# Substitutions in a nanobody modelled against a YdhG-like protein

The target is a YdhG-like domain-containing protein from Bacteroidota, possibly a single domain of the full protein. The site combines a helix and its flanking loops near the N-terminus with nearby strands.

Target sequence: MAELKTKPENVDIKAFIDALPDEQRDDCNYLLKTMQKITGEKPEFWTGGMIGFGRYTYQGKTCSGEWFPLGFSPRKNYLSIYLLGYIDESDPLLTNLGKFKAGKGCLNIKRLSDIDKPVLEQIIKNNNKK

Starting nanobody: QVQLQESGGGLVQPGGSLRLSCTASESLNGILVMGWYRQISGKERELVARILLYTDITDYSDSVKGRFTITRDNTKNTVYLQMNSLKRGDTAVYYCNAFRARIGDNADIWGQGTQVTVSS

A model of the two together, with the target as the first chain:
């Protein structure tokens, strides 16, 4: 069976985060610790520099694959936080979160200092209940 | 074993330009950082520029900011250093470096170096 390109990979997550500039490294270490604590899942490195917590499988018409219900990735000028389902910007938690841009299934933030961490943690907790 | 091959060094006049290339012998997957260091005669090897391959974040030494640009081409497993407005103080051996991170098997990989000489 053909697999999708995106899959778990054998990359050292600590080394990956340690290589980031200080401010991104601190933000990613916070996300790593917080997401692991809330989910109880071990982090896994995925193709393209994403760190996921948990796995699920899906079946498509021409292929099958795996994905993660929660994760994050550092990008050049922002951090992506991946959640289950569509981002509902009318959600009161999101209106109180701070500065972000909604993407498909993700929240894009420049820095964790731009958002309310307790609000983010509640968003993650609600995501974990799904 | 990943190997790095540098090219593009040479002799150039002050104010001139060169482009260095560093090609990895295999895919860049699992390589977190690639970059250029240089050793000016009589000094320790120093960072010039680096790029984090999963994020495209770049970092430059203060002495080269605004003059040098690091880029990459994944289809060729290659990282480039465009060196503009060269100065006599840029004369050095330039080394390509890659940091590969695999669980239980992290490695720094170095090229053999390429000489850049800026002289009138």
């Amino acid at each position: 069976m053909a697999e999708l390109k995106t899959k778990p990979e054998n990359v050292d997550i600590k080394a990956f985060i340690d290589a980031l500039p200080d401010e991104q490294r601190d933000d990613c270490n916070y996300l790593l610790k917080t997401m692991q604590k809330i989910t109880g899942e071990k982090p896994e490195f995925w193709t393209g520099g994403m760190i996921g917590f948990g796995r699920y499988t899906y079946q498509g018409k021409t292929c099958s694959g795996e994905w993660f219900p929660l994760g994050f990735s550092p990008r050049k000028n922002y951090l992506s936080i991946y959640l289950l389902g569509y981002i509902d910007e009318s959600d009161p938690l999101l209106t109180n979160l701070g500065k972000f841009k909604a993407g498909k299934g993700c929240l894009n933030i420049k820095r964790l200092s731009d958002i309310d961490k307790p609000v983010l943690e509640q968003i993650i907790k609600n995501n974990n209940k799904k | 074993q990943v190997q790095l091959q540098e090219s593009g060094g040479g002799l150039v006049q002050p104010g001139g330009s060169l482009r260095l290339s560093c090609t990895a012998s295999e895919s860049l997957n699992g390589i977190l950082v690639m970059g250029w260091y240089r050793q000016i005669s009589g000094k320790e090897r120093e960072l010039v520029a680096r790029i984090l391959l999963y994020t495209d974040i770049t970092d430059y030494s203060d002495s080269v900011k605004g003059r040098f640009t690091i880029t990459r081409d994944n289809t060729k497993n290659t990282v480039y250093l465009q060196m503009n407005s060269l100065k006599r103080g840029d004369t050095a051996v330039y080394y390509c470096n890659a940091f590969r991170a695999r669980i239980g098997d992290n490695a720094d990989i170095w090229g053999q170096g390429t000489q850049v000489t800026v002289s009138s």

All structures and outcomes here are computed by prediction, and none is measured. Residues are numbered sequentially along each chain, with no antibody scheme. Each design is compared with its parent, the best design up to that point.

## R102Y

The binder's R102, in CDR3, only grazes target N10 and D12. Which way does predicted affinity move with R102Y?

Upward, and this design becomes the parent. Y102 rests against target V11, and binder I103 gains a backbone hydrogen bond to N10, although I103 leaves V11 and binder N106 loses its bond to D12. An uncharged residue may suit this loop better than arginine.

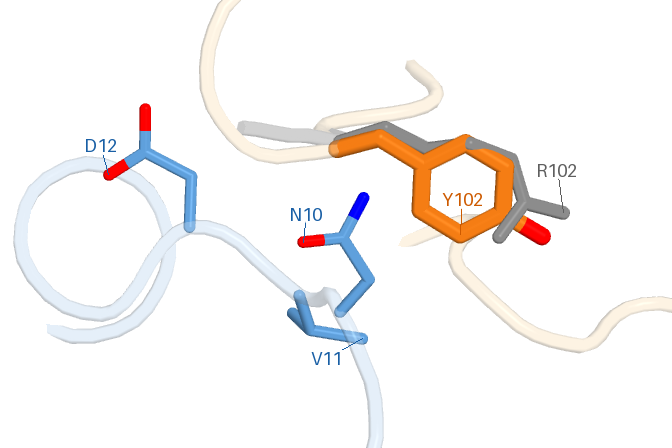
R102Y beside target N10, V11 and D12, with the old side chain gray, the new one orange and target residues blue. Here and below, any dashes link polar atoms that lie close in one sampled model; the text goes by what most predictions agree on, which may be fewer bonds.

## L52T/Y54D

In CDR2, L52 contacts target L20, while Y54 covers F16, F45, G48 and G49. Is the nanobody predicted to bind better with L52T/Y54D?

No, far worse, and the parent stays. The variant cannot be placed reliably on the target. Smaller, polar side chains probably leave this hydrophobic patch poorly covered, though either substitution could be responsible.

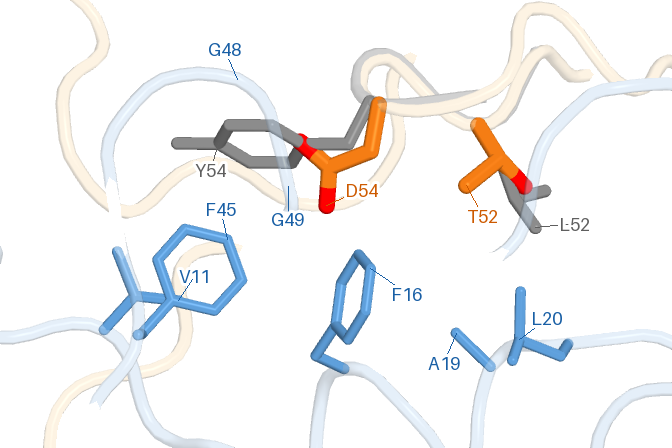
L52T/Y54D laid onto the parent's pose, near target F16, L20 and F45.

## A101K/I103L

The binder's A101 and I103 form backbone hydrogen bonds with target D12 and N10, respectively, and I103 leans on both residues. What is the verdict on A101K/I103L?

Unfavourable, with much weaker predicted binding, so both are dropped. The two bonds survive, and K101 adds packing against target D12 and A15, while L103 no longer packs against N10. These contacts do not explain so large a loss.

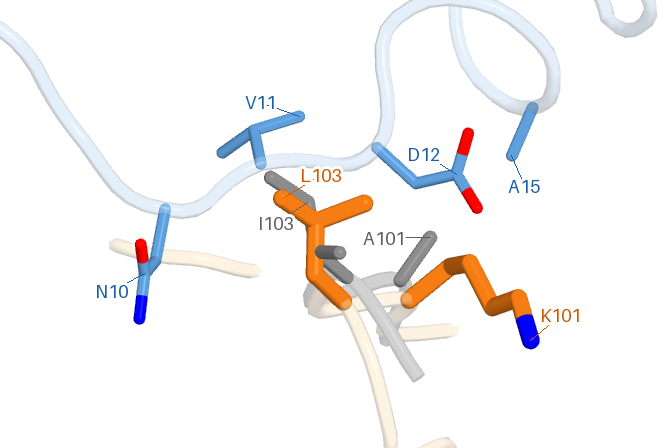
A101K/I103L beside target N10, D12 and A15.

## Y54H

The binder's Y54 lies across target F16, F45, G48 and G49. Is the Y54H variant expected to bind more strongly or more weakly than the parent?

Far more weakly, so tyrosine stays. H54 keeps all but G48 and adds a backbone hydrogen bond to target R75. Its smaller, more polar ring is probably a poor partner for the two phenylalanines.

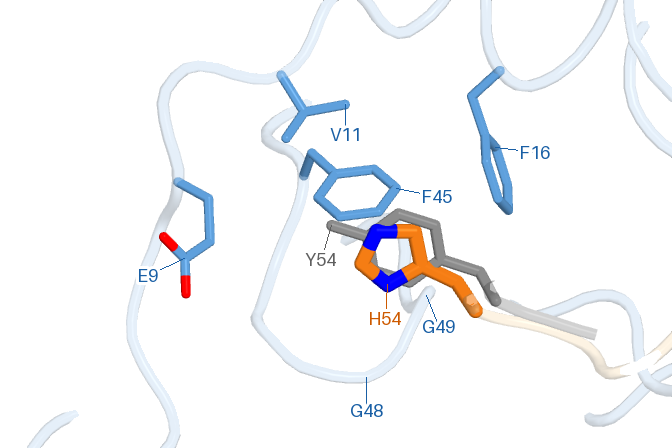
Y54H near target F16, F45, G48 and G49.

## N29P/T55I

N29 in CDR1 brushes target E9, and T55 in CDR2 sits against P74. Where does N29P/T55I take the predicted affinity?

Downward, and neither is kept. P29 remains peripheral and I55 still meets target P74. Binder N106 regains its bond to D12, but Y102 slips off V11. Proline may constrain CDR1, or isoleucine may fit poorly; the pair cannot tell us which.

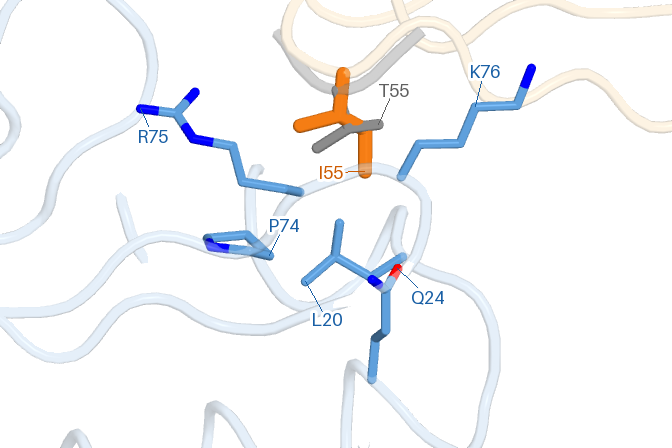
T55I near target L20, P74 and R75.

## T55V/N106R

The binder's T55 contacts target P74, and N106 in CDR3 only skims D12 and A15. Does predicted binding improve with T55V/N106R?

Yes, and this is the new parent. V55 settles against target F16 and G49, while R106 forms a salt bridge with D12 and packs against A15. Binder R50 and L52 engage A19, and Y54 trades F16 and the glycines for a hydrogen bond to E9. Both the charge pairing and the swap of a hydroxyl for a methyl beside F16 plausibly help.

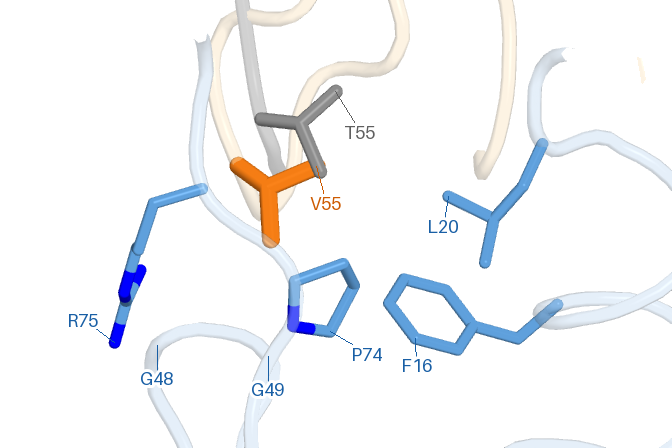
T55V near target F16, G49 and P74.

## A101I/I103D

Binder A101 pairs with the backbone of target D12. I103 does likewise with N10 and packs against N10 and V11. What is the verdict on A101I/I103D?

Strongly unfavourable for predicted binding, so the parent stands. Both backbone bonds vanish, D103 hardly reaches the target, and binder F99 and R106 leave A15. I101 touches target V11, D12 and A15, but its bulk may pry the loops apart. Aspartate near the acidic D12 could also hurt.

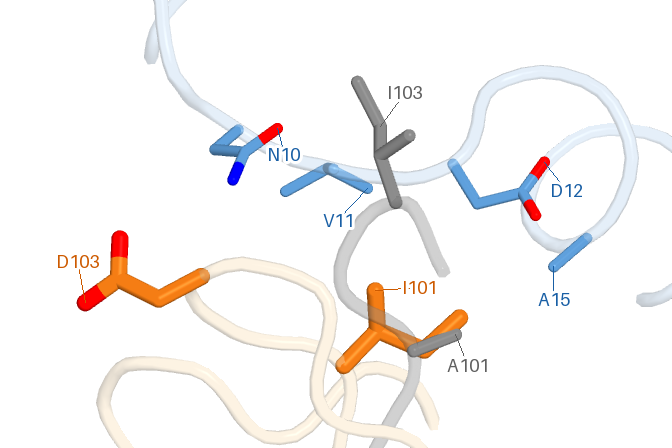
A101I/I103D beside target N10, V11, D12 and A15.

## I57L/F99W

I57 in CDR2 contacts target P21, P74 and R75, and F99 in CDR3 rests on A15. Is I57L/F99W a stronger or weaker binder in the prediction?

Weaker, and it is set aside. L57 keeps target P21 but exchanges P74 and R75 for K76, while W99 barely reaches A15. Binder R50 and L52 lose A19, and Y54 returns to F16 and the glycines. Either new shape may shift the nanobody's seating.

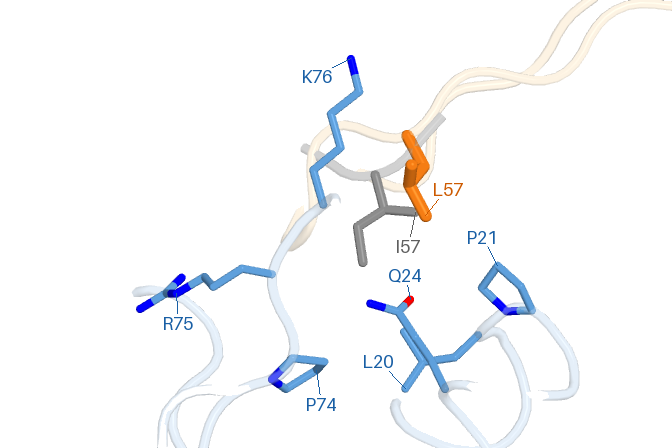
I57L near target P21, P74, R75 and K76.

## F99V

The binder's F99 packs only against target A15. Which way does predicted affinity move with F99V?

It stays about level, and the parent is retained. V99 makes no lasting contact with the target, and binder I103 picks up D12. The phenylalanine's contact appears dispensable.

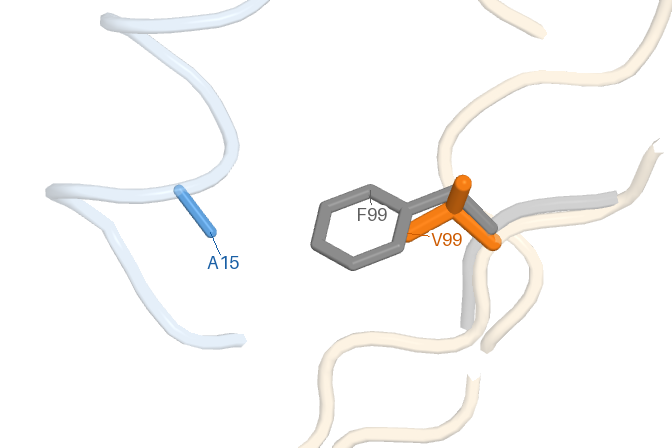
F99V near target A15.

## L52F/F99W

Binder L52 lies against target A19 and L20, and F99 against A15. Is binding modelled to be better with L52F/F99W?

No, worse, so both revert. The larger rings keep the same partners, but binder R50 loses its bond to the A19 backbone, and Y54 moves from E9 and V11 to F16 and the glycines. Added bulk may displace these neighbours. Both F99W designs lose ground, though neither isolates it.

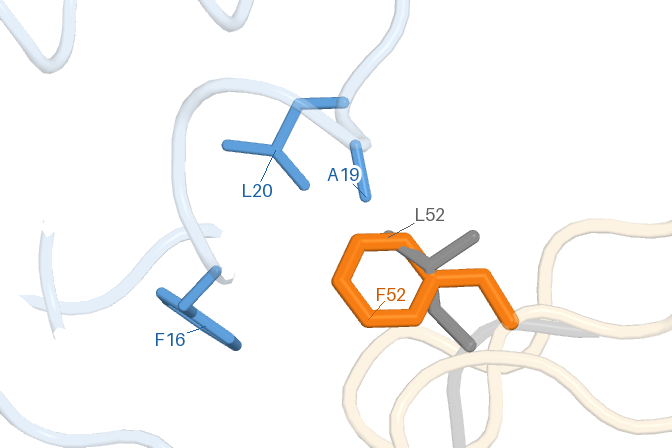
L52F near target F16, A19 and L20.

## Y54F/Y102W

Binder Y54 hydrogen-bonds to target E9 and packs against V11 and F45, while Y102 contacts N10. What is the verdict on Y54F/Y102W?

Unfavourable, with weaker predicted binding, and both tyrosines remain. F54 keeps the packing but lacks the hydroxyl to bond with target E9. W102 only grazes the loop, and binder F99 leaves A15. The missing hydroxyl or the larger indole could account for the loss.

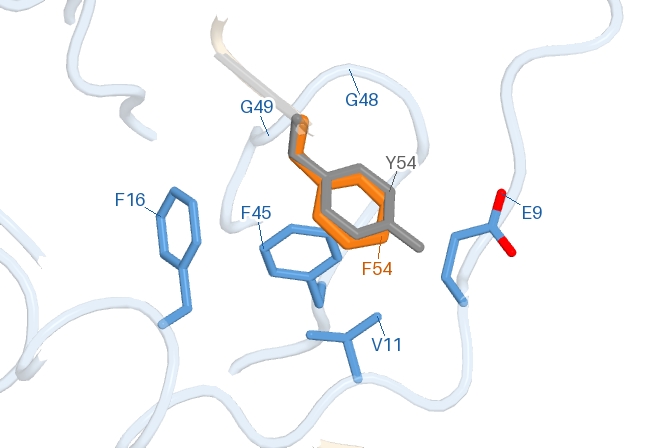
Y54F near target E9, V11 and F45.

## V55W/I57Y

Binder V55 contacts target F16 and G49, and I57 contacts P21, P74 and R75. Should V55W/I57Y be a stronger or weaker binder than the parent?

It is predicted to be much weaker and is discarded. W55 spreads over target F16, A19, L20 and P74, and Y57 hydrogen-bonds to Q24. However, binder L52 loses A19 and L20, and R50 loses its bond. The large rings seem to crowd out existing contacts.

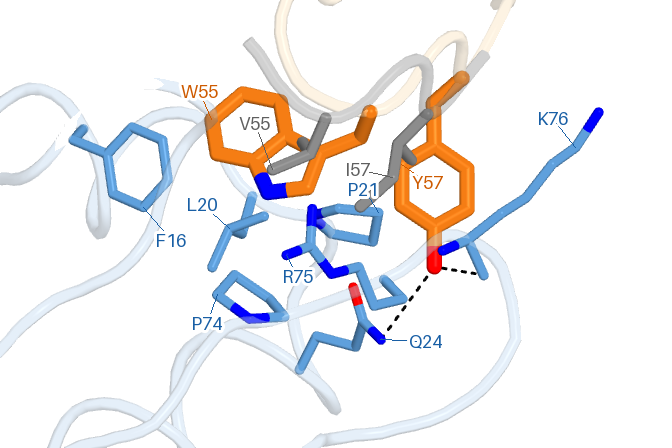
V55W/I57Y near target F16, L20, P21, Q24 and P74.

## L32M/R50K

L32 in CDR1 rests on target A15 and F16, and R50 in CDR2 hydrogen-bonds to the backbone of A19. In which direction does L32M/R50K move predicted affinity?

Upward, making this the parent. Both new residues keep those contacts. Binder Y54 regains F16 while giving up the E9 bond, D59 meets P21, and Y102 moves from N10 to V11. Flexible methionine and slimmer lysine may allow a closer fit, though their contributions cannot be separated.

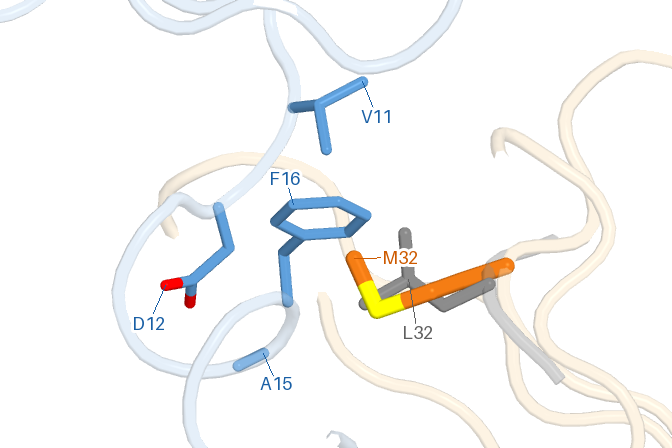
L32M near target A15 and F16.

## L52G/D56I

Binder L52 packs against target A19 and L20, whereas D56 only brushes K76. Does L52G/D56I give better predicted binding?

No, far worse, and the parent holds. G52 has no stable contact, and I56 remains marginal. Binder K50 loses its bond to A19, and V55 shifts from F16 to L20. Removing leucine probably leaves a hydrophobic gap, although losing aspartate's charge near target K76 may contribute.

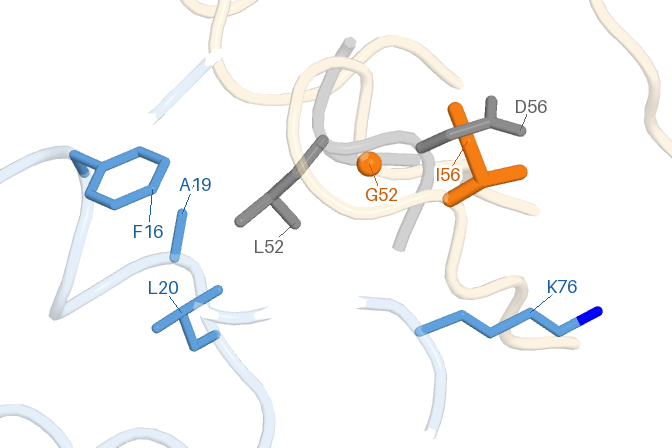
L52G/D56I near target A19, L20 and K76.

## Y102S

The binder's Y102 sits against target V11. What is the verdict on Y102S?

Neutral: predicted binding is essentially unchanged, and tyrosine stays. S102 contacts target N10, and binder I103 loses its backbone bond there. The ring seems unnecessary, so the earlier gain from R102Y may owe more to removing arginine.

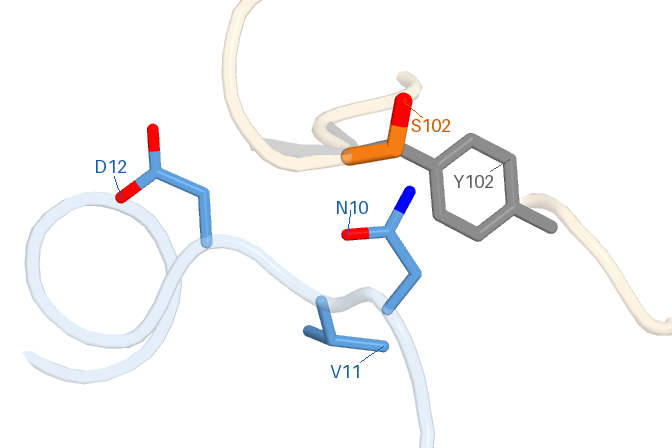
Y102S beside target N10, V11 and D12.

## The resulting design

The best design carries L32M/R50K/T55V/R102Y/N106R. It has a confidently modelled interface and is predicted to bind far better than the starting nanobody.

Its sequence: QVQLQESGGGLVQPGGSLRLSCTASESLNGIMVMGWYRQISGKERELVAKILLYVDITDYSDSVKGRFTITRDNTKNTVYLQMNSLKRGDTAVYYCNAFRAYIGDRADIWGQGTQVTVSS

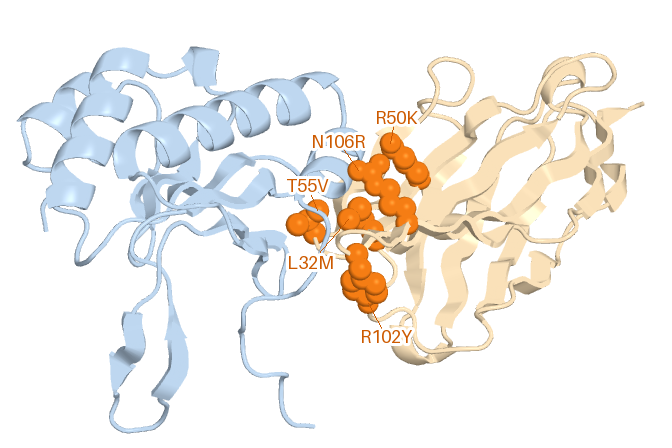
The final complex, with the target pale blue, the binder pale orange and side chains that differ from the start as orange spheres.

## What this target wants from a binder

The predictions favor a closely fitted hydrophobic surface over target A15, F16, A19, L20 and F45. The binder supplies it with tyrosine at 54 and moderately sized nonpolar residues at 32, 52 and 55, while I57 extends it to target P21 and P74. Binder K50 adds a hydrogen bond to the A19 backbone.

Along the target's N10–D12 loop, they favor a small residue at binder 101 and isoleucine at 103, both bonding backbone to backbone, with arginine at 106 opposite D12. Binder positions 99 and 102 tolerate smaller side chains.

Avoid histidine at binder 54. Judging from paired substitutions, also avoid shrinking 52, enlarging 101, placing aspartate at 54 or 103, and adding large rings at 52, 55, 57 or 99, even when they bring extra contacts.